Minibinder variants against an Enterococcus PTS EIIA protein

This site on the PTS EIIA type-2 domain-containing protein from Enterococcus posed a mixed chemical problem. A binder had to cover leucine, isoleucine and methionine side chains while accommodating a histidine among them and both acidic and basic residues around them.

Target sequence: MKDDWIQYQIPLLLVSKNEVYEWLAHQLYPQAINKKDGIYQALLAREAIGNIQIDEGVILPHIENELVTKTRVMILPLKNRIVKWSNEVSQVELIIAVFLAPNESLEIKRQLATFMRCLANEQVIQALKKGKKLEEI

Starting minibinder, 90 residues: GIAEEELRLLSKAVYKKVKKLVEKGNEAAAFTLVLVLLGLEFPLLTNPKRLRAVVGRVVAKAAAEPDEERFYEYFRSKVLASYQADLADQ

The predicted pose of the binder on its target:
Amino acid sequence: MKDDWIQYQIPLLLVSKNEVYEWLAHQLYPQAINKKDGIYQALLAREAIGNIQIDEGVILPHIENELVTKTRVMILPLKNRIVKWSNEVSQVELIIAVFLAPNESLEIKRQLATFMRCLANEQVIQALKKGKKLEEI
Amino acid sequence: GIAEEELRLLSKAVYKKVKKLVEKGNEAAAFTLVLVLLGLEFPLLTNPKRLRAVVGRVVAKAAAEPDEERFYEYFRSKVLASYQADLADQ
Repeated sequence: MKDDWIQYQIPLLLVSKNEVYEWLAHQLYPQAINKKDGIYQALLAREAIGNIQIDEGVILPHIENELVTKTRVMILPLKNRIVKWSNEVSQVELIIAVFLAPNESLEIKRQLATFMRCLANEQVIQALKKGKKLEEI
Repeated sequence: GIAEEELRLLSKAVYKKVKKLVEKGNEAAAFTLVLVLLGLEFPLLTNPKRLRAVVGRVVAKAAAEPDEERFYEYFRSKVLASYQADLADQ
């Protein structure tokens, strides 16, 4: 089973919020620097309006932005915890980044909602932290 | 609109996860999870202040309510009322 819109990463070595956001933005725009910076700034702006932590050691950066041309989820388990992500968030070990294209179809939005409901399952969260895919759980 | 079956599944996920997170002292994480779940399930809830207020009430009710069916009735009522209020503002 392939993850058409969910991208699973092997455990990554990223040590700060800035490195994570740069890495995410680079995945969307590896060559268009102005668009990459736009994604980076949108991720920072989302944190300015509210917390992104959804579980112990788990954050869910999420944006809906015109620069997002295709809805996608990126699952980033970390090799080493980021001890201080922000003044409010610490010990980050799993990042679930959600990029929603504007005016996305109800079909894809329902699939995304089903995925998000799976994150309420503790066994799912623990498996994702270890780098496993939903289909392996 | 959203089908009743999907609303019940969302309510169940919210109820169970919020109780666990609040019991562990992670109310901020409970708030964020519910905010994301409601924002994805109800894209027409576009008023950010109203959405955040509904989320806060839902988190508090899930934490305090021992009966899952009573929580569902509250959850359904709050979500529908907020949706109608957003439509009236447009």

All structures and binding effects described here were computed, and however reasonable they look, none was measured.

At the start, binder helix 2 laid A29, T32, L33, V36, L37 and L40 across a target surface that included I54, L60, L112 and M116. Binder E41 formed a salt bridge with target R117, and K17 on binder helix 1 paired with target D55 and E122. Each candidate was made from, and compared with, the best design so far, called the template. Edits always refer to binder residues.

1. E6→L left predicted affinity about the same. The glutamate on helix 1 had no stable contact with the target, and the leucine only grazed target R117, so little was given up or gained. The template stayed as it was.

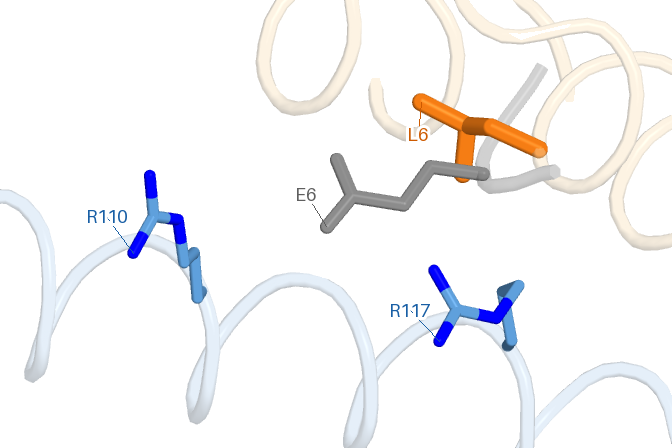
E6→L is shown with the old side chain in gray, the new one in orange, and target R110 and R117 in blue. Dashes in these pictures mark polar contacts in a single prediction; a bond that most other predictions lack is treated as absent in the text.

2. L9→A + K17→Q + E41→A made the design far less likely to bind, by the model. In the template, L9 had only brushed target R117, but K17 and E41 had supplied the salt bridges to target D55, E122 and R117. The candidate could not be placed reliably on the target. Removing those charges was a plausible cause, though no single edit could be blamed.

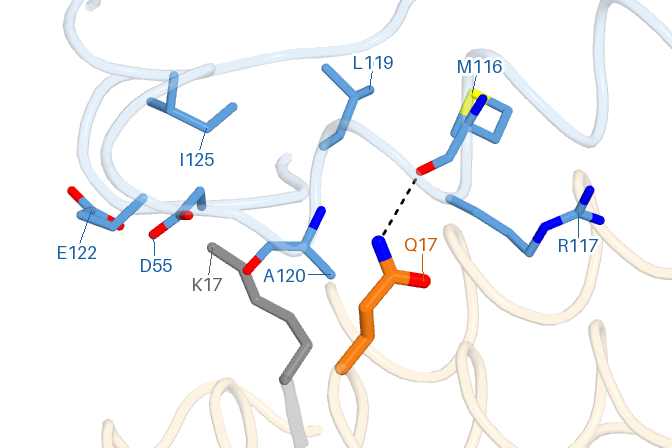
K17→Q is shown with target D55, L119, A120, E122 and their neighbors.

3. With R52→N, predicted affinity was essentially unchanged. The arginine on helix 3 had lightly touched target I49, and the asparagine found no lasting partner. This peripheral contact appeared to matter little, and the edit was not kept.

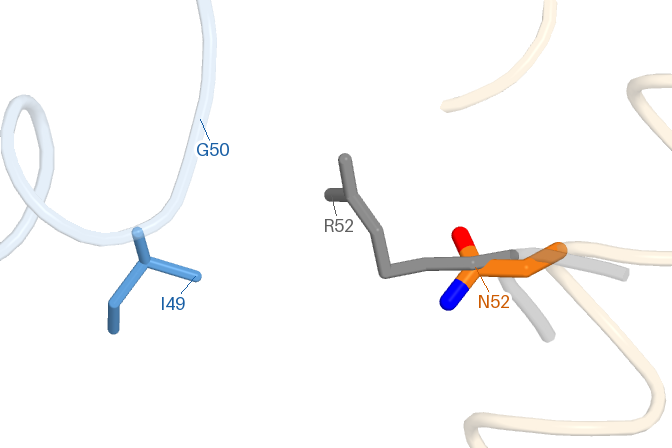
R52→N appears beside target I49 and G50.

4. A29→N + V36→L + E41→I was strongly disfavored by the calculation. Along helix 2, A29 had rested against target Q53 and I54, V36 against target L60, H62 and M116, and E41 against target A113 while pairing with R117. No dependable bound arrangement emerged, so crowding, polar mismatch and loss of the salt bridge could not be told apart as causes.

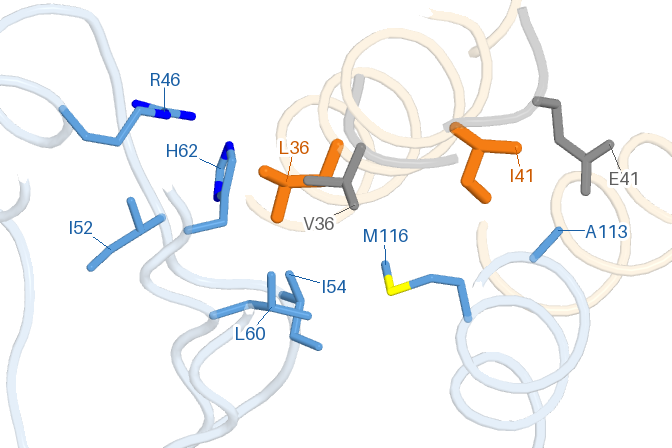
V36→L + E41→I is drawn with target residues including L60, H62, A113 and M116.

5. L40→I increased predicted affinity, and this candidate became the template. The leucine on helix 2 had lain against target L112 and M116, whereas the isoleucine held no stable contact as the binder shifted. Binder E41 left target A113 and R117 for a salt bridge with R46, binder L37 traded target M116 for A120, and binder K24 reached target E56. The benefit may have come from this repositioning, since the new side chain's own contacts did not explain it.

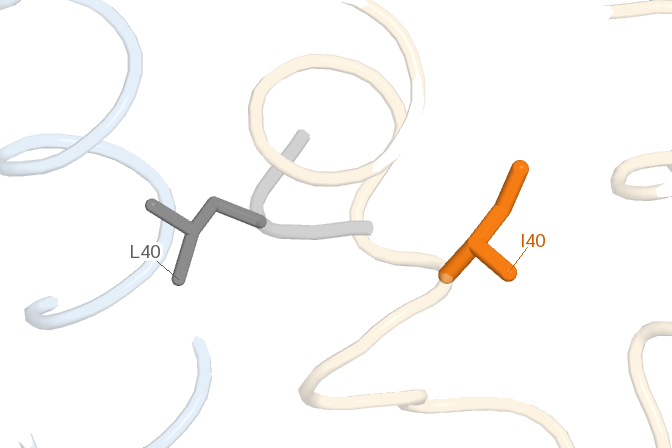
L40→I is shown with the old binder laid onto the new pose and no target residue near enough to draw.

6. Predicted affinity rose with L44→Q, which was carried forward. The loop leucine had leaned on target K109 and R110, while the glutamine had no steady partner. The binder shifted again, bringing its L9 and A13 against target R117 and its L37 back to target M116, while giving up contacts with target N51 and E56. A polar side chain may have suited this loop better than a leucine beside charged residues.

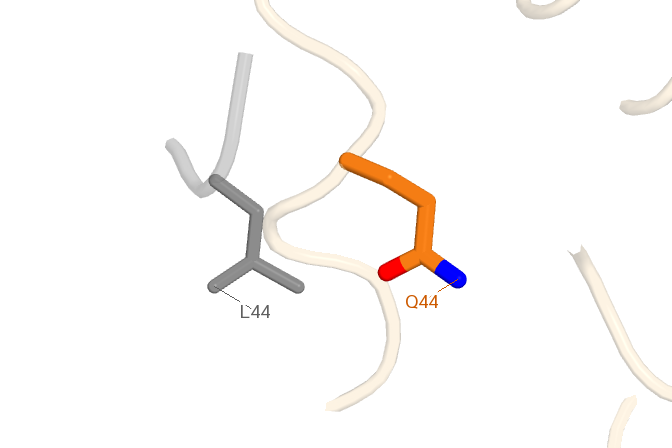
L44→Q is shown with the old binder superimposed on the new pose and no target residue within drawing range.

7. L9→Y lowered predicted affinity and was dropped. Both side chains lay against target R117 from helix 1, so the ring added no new partner, and binder E41 lost a contact with target A113. The extra bulk may have disturbed the seating of the neighboring helix.

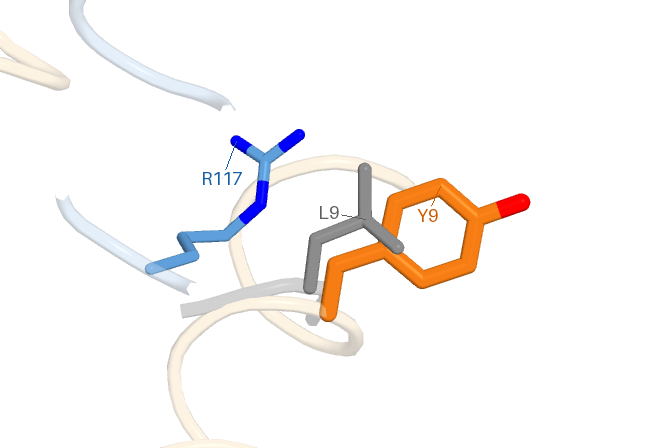
L9→Y appears next to target R117.

8. L33→Y + I40→L + E41→A was favored by the calculation and became the template. L33 had touched only target I54. The tyrosine kept that contact, extended to target M116 and L119, and hydrogen-bonded to the M116 backbone. In the outgoing template's pose, I40 had met target L112 and M116, and E41 had again paired with target R117. The restored leucine met target L112 and A113, while the alanine gave up the salt bridge. Binder K17 gained a hydrogen bond to the target L119 backbone, and binder K20 replaced it as the partner of target E122. Tyrosine's combination of a broad ring and a hydroxyl offered a likely explanation, but it was not tested alone.

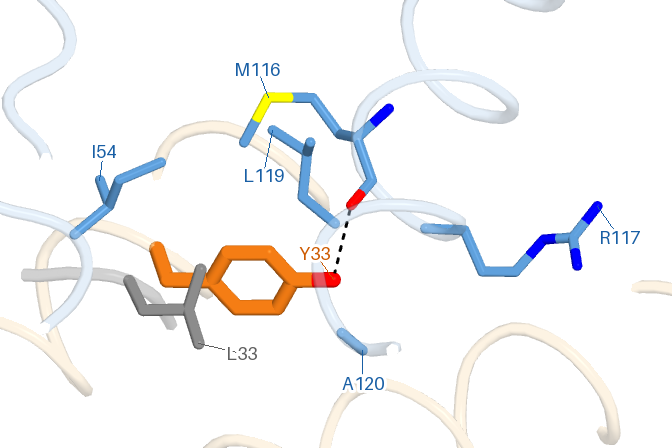
L33→Y is shown among target I54, M116, R117, L119 and A120.

9. L37→I made no appreciable difference to predicted affinity. The isoleucine on helix 2 retained target M116 and R117 but no longer reached A113, and binder Y33 lost touch with target L119. The altered branching seemed tolerable, and the template kept its leucine.

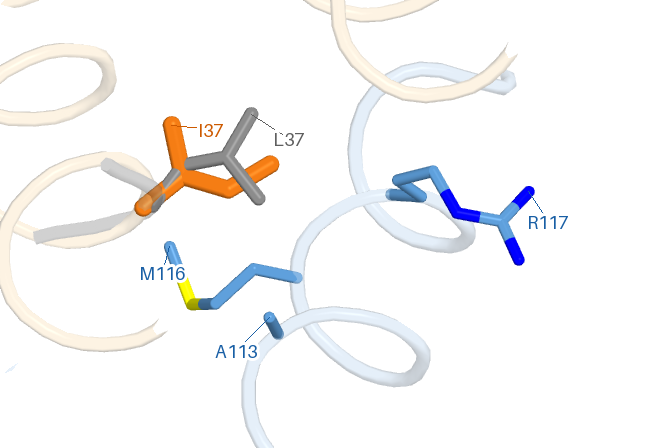
L37→I is drawn with target A113, M116 and R117.

10. The candidate with L21→M + K24→S + L40→V was about as likely to bind as the template, by the model. Methionine preserved the contact with target D55, and serine replaced a salt bridge to target E56 with a hydrogen bond. Valine kept target L112 and A113 and added K109. Each position thus held on to its partners, which may explain the even result, and new hydrogen bonds to target Q53 and I54 brought no net advantage. None of the edits was retained.

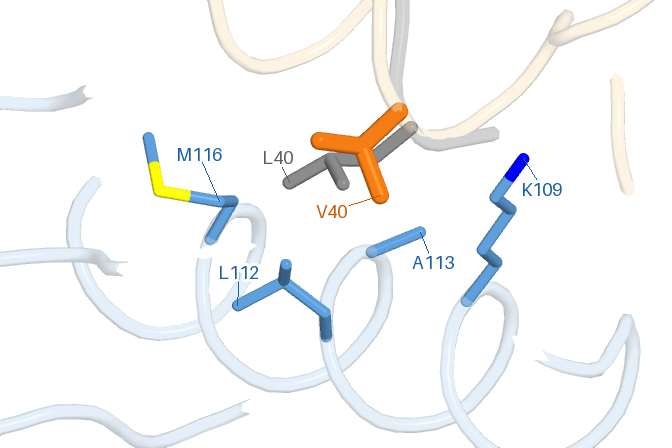
L40→V is shown with target K109, L112, A113 and M116.

11. Predicted affinity held steady with L37→F, which was not adopted. The phenylalanine covered the same target residues as the leucine: A113, M116 and R117. Together with candidate 9, this suggested that the position accepted hydrophobic side chains of several shapes without rewarding extra size.

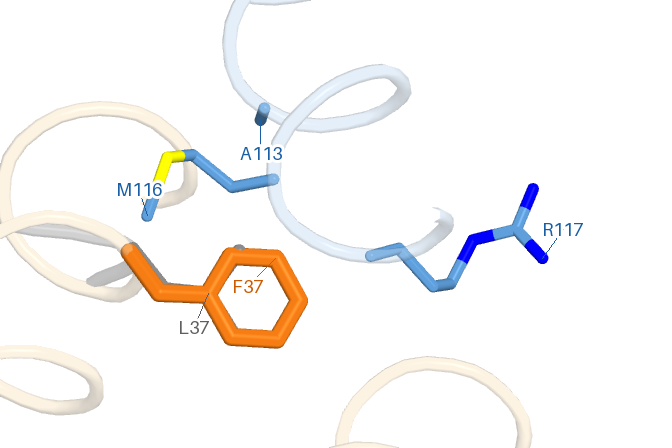
L37→F appears alongside target A113, M116 and R117.

12. K20→N + V36→Y + L40→W was neither favored nor disfavored by the calculation. The tyrosine kept valine's partners and added hydrogen bonds to target R46, H62 and the L60 backbone. Where leucine had met target L112 and A113, tryptophan spread across L60, H62, V98, L112 and M116. The asparagine, however, lost the salt bridge to target E122, and binder L37 parted from target R117. Gains and losses may have cancelled, and the template was unchanged.

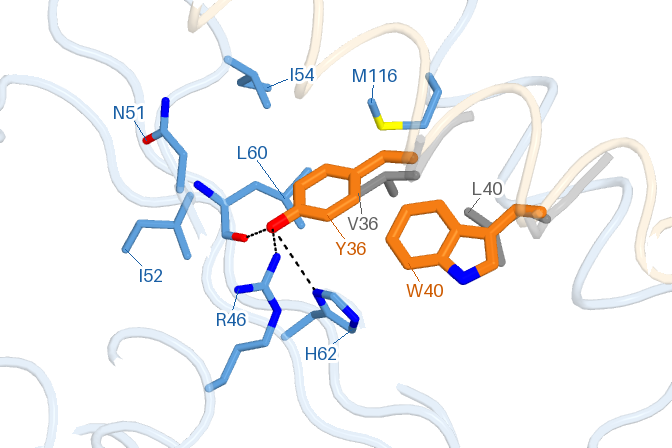
L40→W + V36→Y is shown with target R46, L60, H62, M116 and nearby residues.

13. A29→V gave much the same predicted affinity and was set aside. The valine kept alanine's contacts with target Q53 and I54 and reached D55, while binder T32 lost its contact with target I54. There was apparently room for a slightly larger residue, but no benefit in filling it.

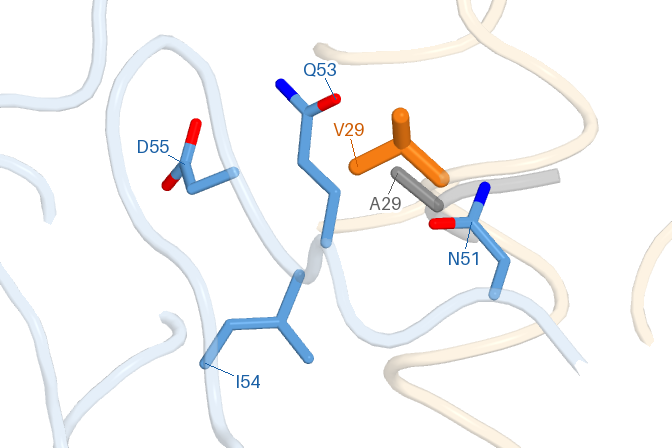
A29→V is drawn beside target N51, Q53, I54 and D55.

14. After N26→L + V36→Q + L40→F, predicted affinity remained level. Binder loop position 26 exchanged a faint contact with target Q53 for one with E56. The glutamine stayed against target L60 and hydrogen-bonded to H62 but left M116, which the phenylalanine now covered, along with H62, V98 and the leucine's former partners. Binder K20 lost its salt bridge to target E122. As in candidate 12, broader aromatic coverage came with no overall gain, and the edits were not kept.

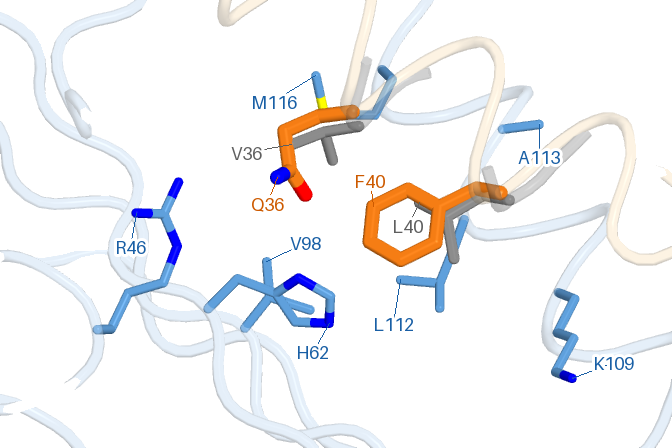
L40→F + V36→Q appears with target residues including H62, V98, L112 and M116.

15. Predicted affinity decreased with K17→I + L21→K + A29→I. K17 had paired with target D55 and hydrogen-bonded to the target L119 backbone, whereas the isoleucine merely skimmed target A120. The new K21 took up a salt bridge with target D55, which leucine had only leaned on, and bonded to the target I54 backbone. Binder I29 kept target Q53 but traded I54 for D55. These and other new polar contacts may have been a poor substitute for those of K17, although the edits were not separated.

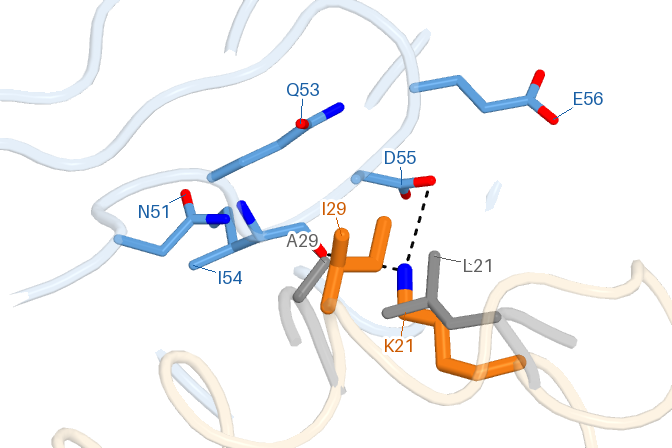
A29→I + L21→K is shown with target N51, Q53, I54, D55 and E56.

16. K17→I + K20→D + L40→K left the design much less likely to bind, by the model. No trustworthy complex was obtained, so only the old contacts offered clues. The edits removed the lysines paired with target D55 and E122, put an acid where it could repel E122, and introduced a charge where leucine had faced the nonpolar target L112 and A113. Any of these could have contributed.

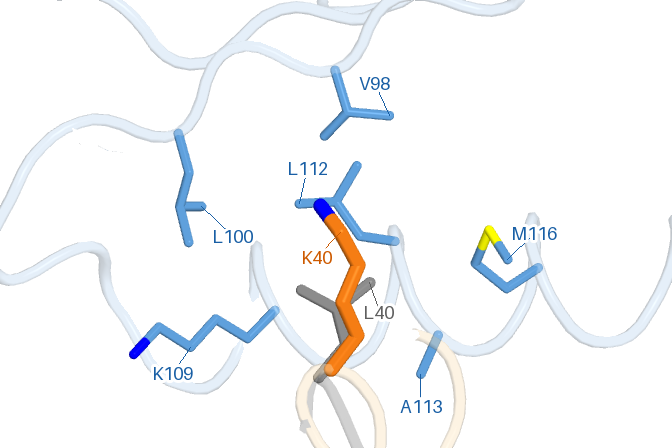
L40→K is shown with the variant laid onto the earlier design's pose, near target V98, L100, K109, L112, A113 and M116.

17. Predicted affinity was higher with L10→T, and the edit entered the template. The leucine on helix 1 had pressed against target R117, which the threonine only brushed. Binder E6 now formed a salt bridge with that arginine, and binder K17 settled against target L119, although binder K20 lost its pairing with target E122. The smaller, more polar residue may have given the arginine room to meet a charged partner.

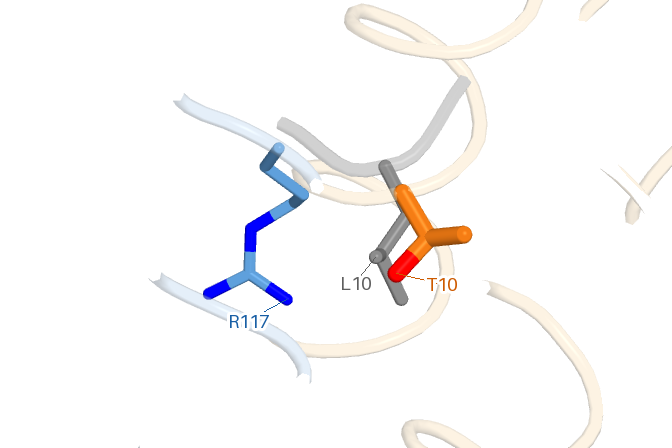
L10→T is drawn next to target R117.

18. K16→T had little effect on predicted affinity and was not carried forward. The lysine on helix 1 had rested on target A120 without forming a salt bridge, and the shorter threonine scarcely reached it. That contact appeared dispensable.

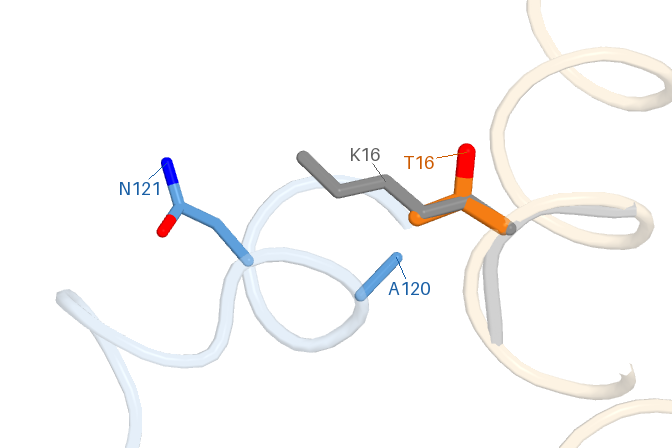
K16→T appears with target A120 and N121.

19. K24→L left the design about equally likely to bind, by the model. The lysine on helix 1 had made only glancing contacts with target E56 and E122, and the leucine lay against E56. Binder K20 gained salt bridges to target D55 and E122, while binder K17 lost its packing against target L119. These surface exchanges seemed to balance, and the template stood.

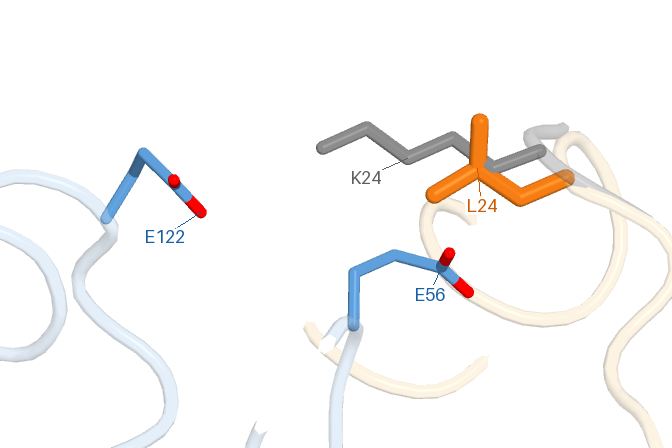
K24→L is shown beside target E56 and E122.

The best design overall was candidate 17, whose predicted affinity was far higher than the starting design's and whose interface was modelled with confidence. It carried L10→T + L33→Y + E41→A + L44→Q, with position 40 back at leucine.

Final sequence: GIAEEELRLTSKAVYKKVKKLVEKGNEAAAFTYVLVLLGLAFPQLTNPKRLRAVVGRVVAKAAAEPDEERFYEYFRSKVLASYQADLADQ

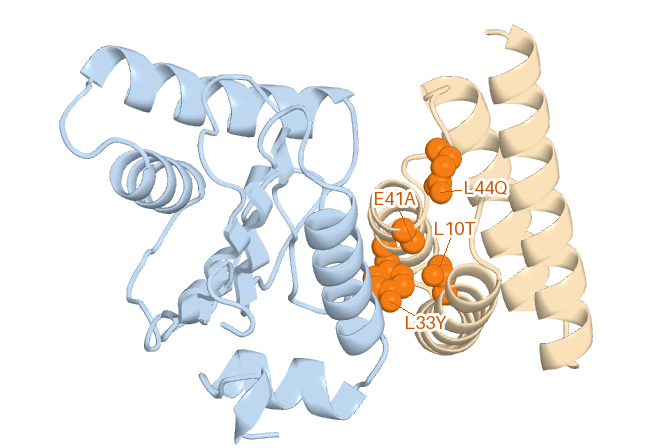
The whole final complex is shown with the target in pale blue, the binder in pale orange, and the side chains that differ from the start as orange spheres.

The predictions favored a largely hydrophobic face on binder helix 2, with small A29 and T32 against target Q53 and I54, and V36, L37 and L40 over the patch around target L60, L112 and M116. Tyrosine at binder position 33 joined that packing to a backbone hydrogen bond, though its gain came with other edits. Position 37 accepted leucine, isoleucine or phenylalanine. In combinations, position 40 accepted nonpolar residues from valine to tryptophan, and position 36 accepted side chains that hydrogen-bonded to target H62, without a predicted advantage.

Around that face, the predictions favored a lysine at binder position 17, between target D55 and the L119 backbone, and a polar glutamine at loop position 44. Target R117 was best served by binder L9, A13 and L37, with a small threonine at 10 and a salt bridge from E6, and did not require an acid at 41. Tyrosine at binder position 9 was disfavored on its own. Every candidate that replaced K17 was also disfavored, always alongside other edits. On similarly shared evidence, the predictions argued for avoiding an acid at binder position 20, a charge at 40, and the combination A29→N + V36→L + E41→I.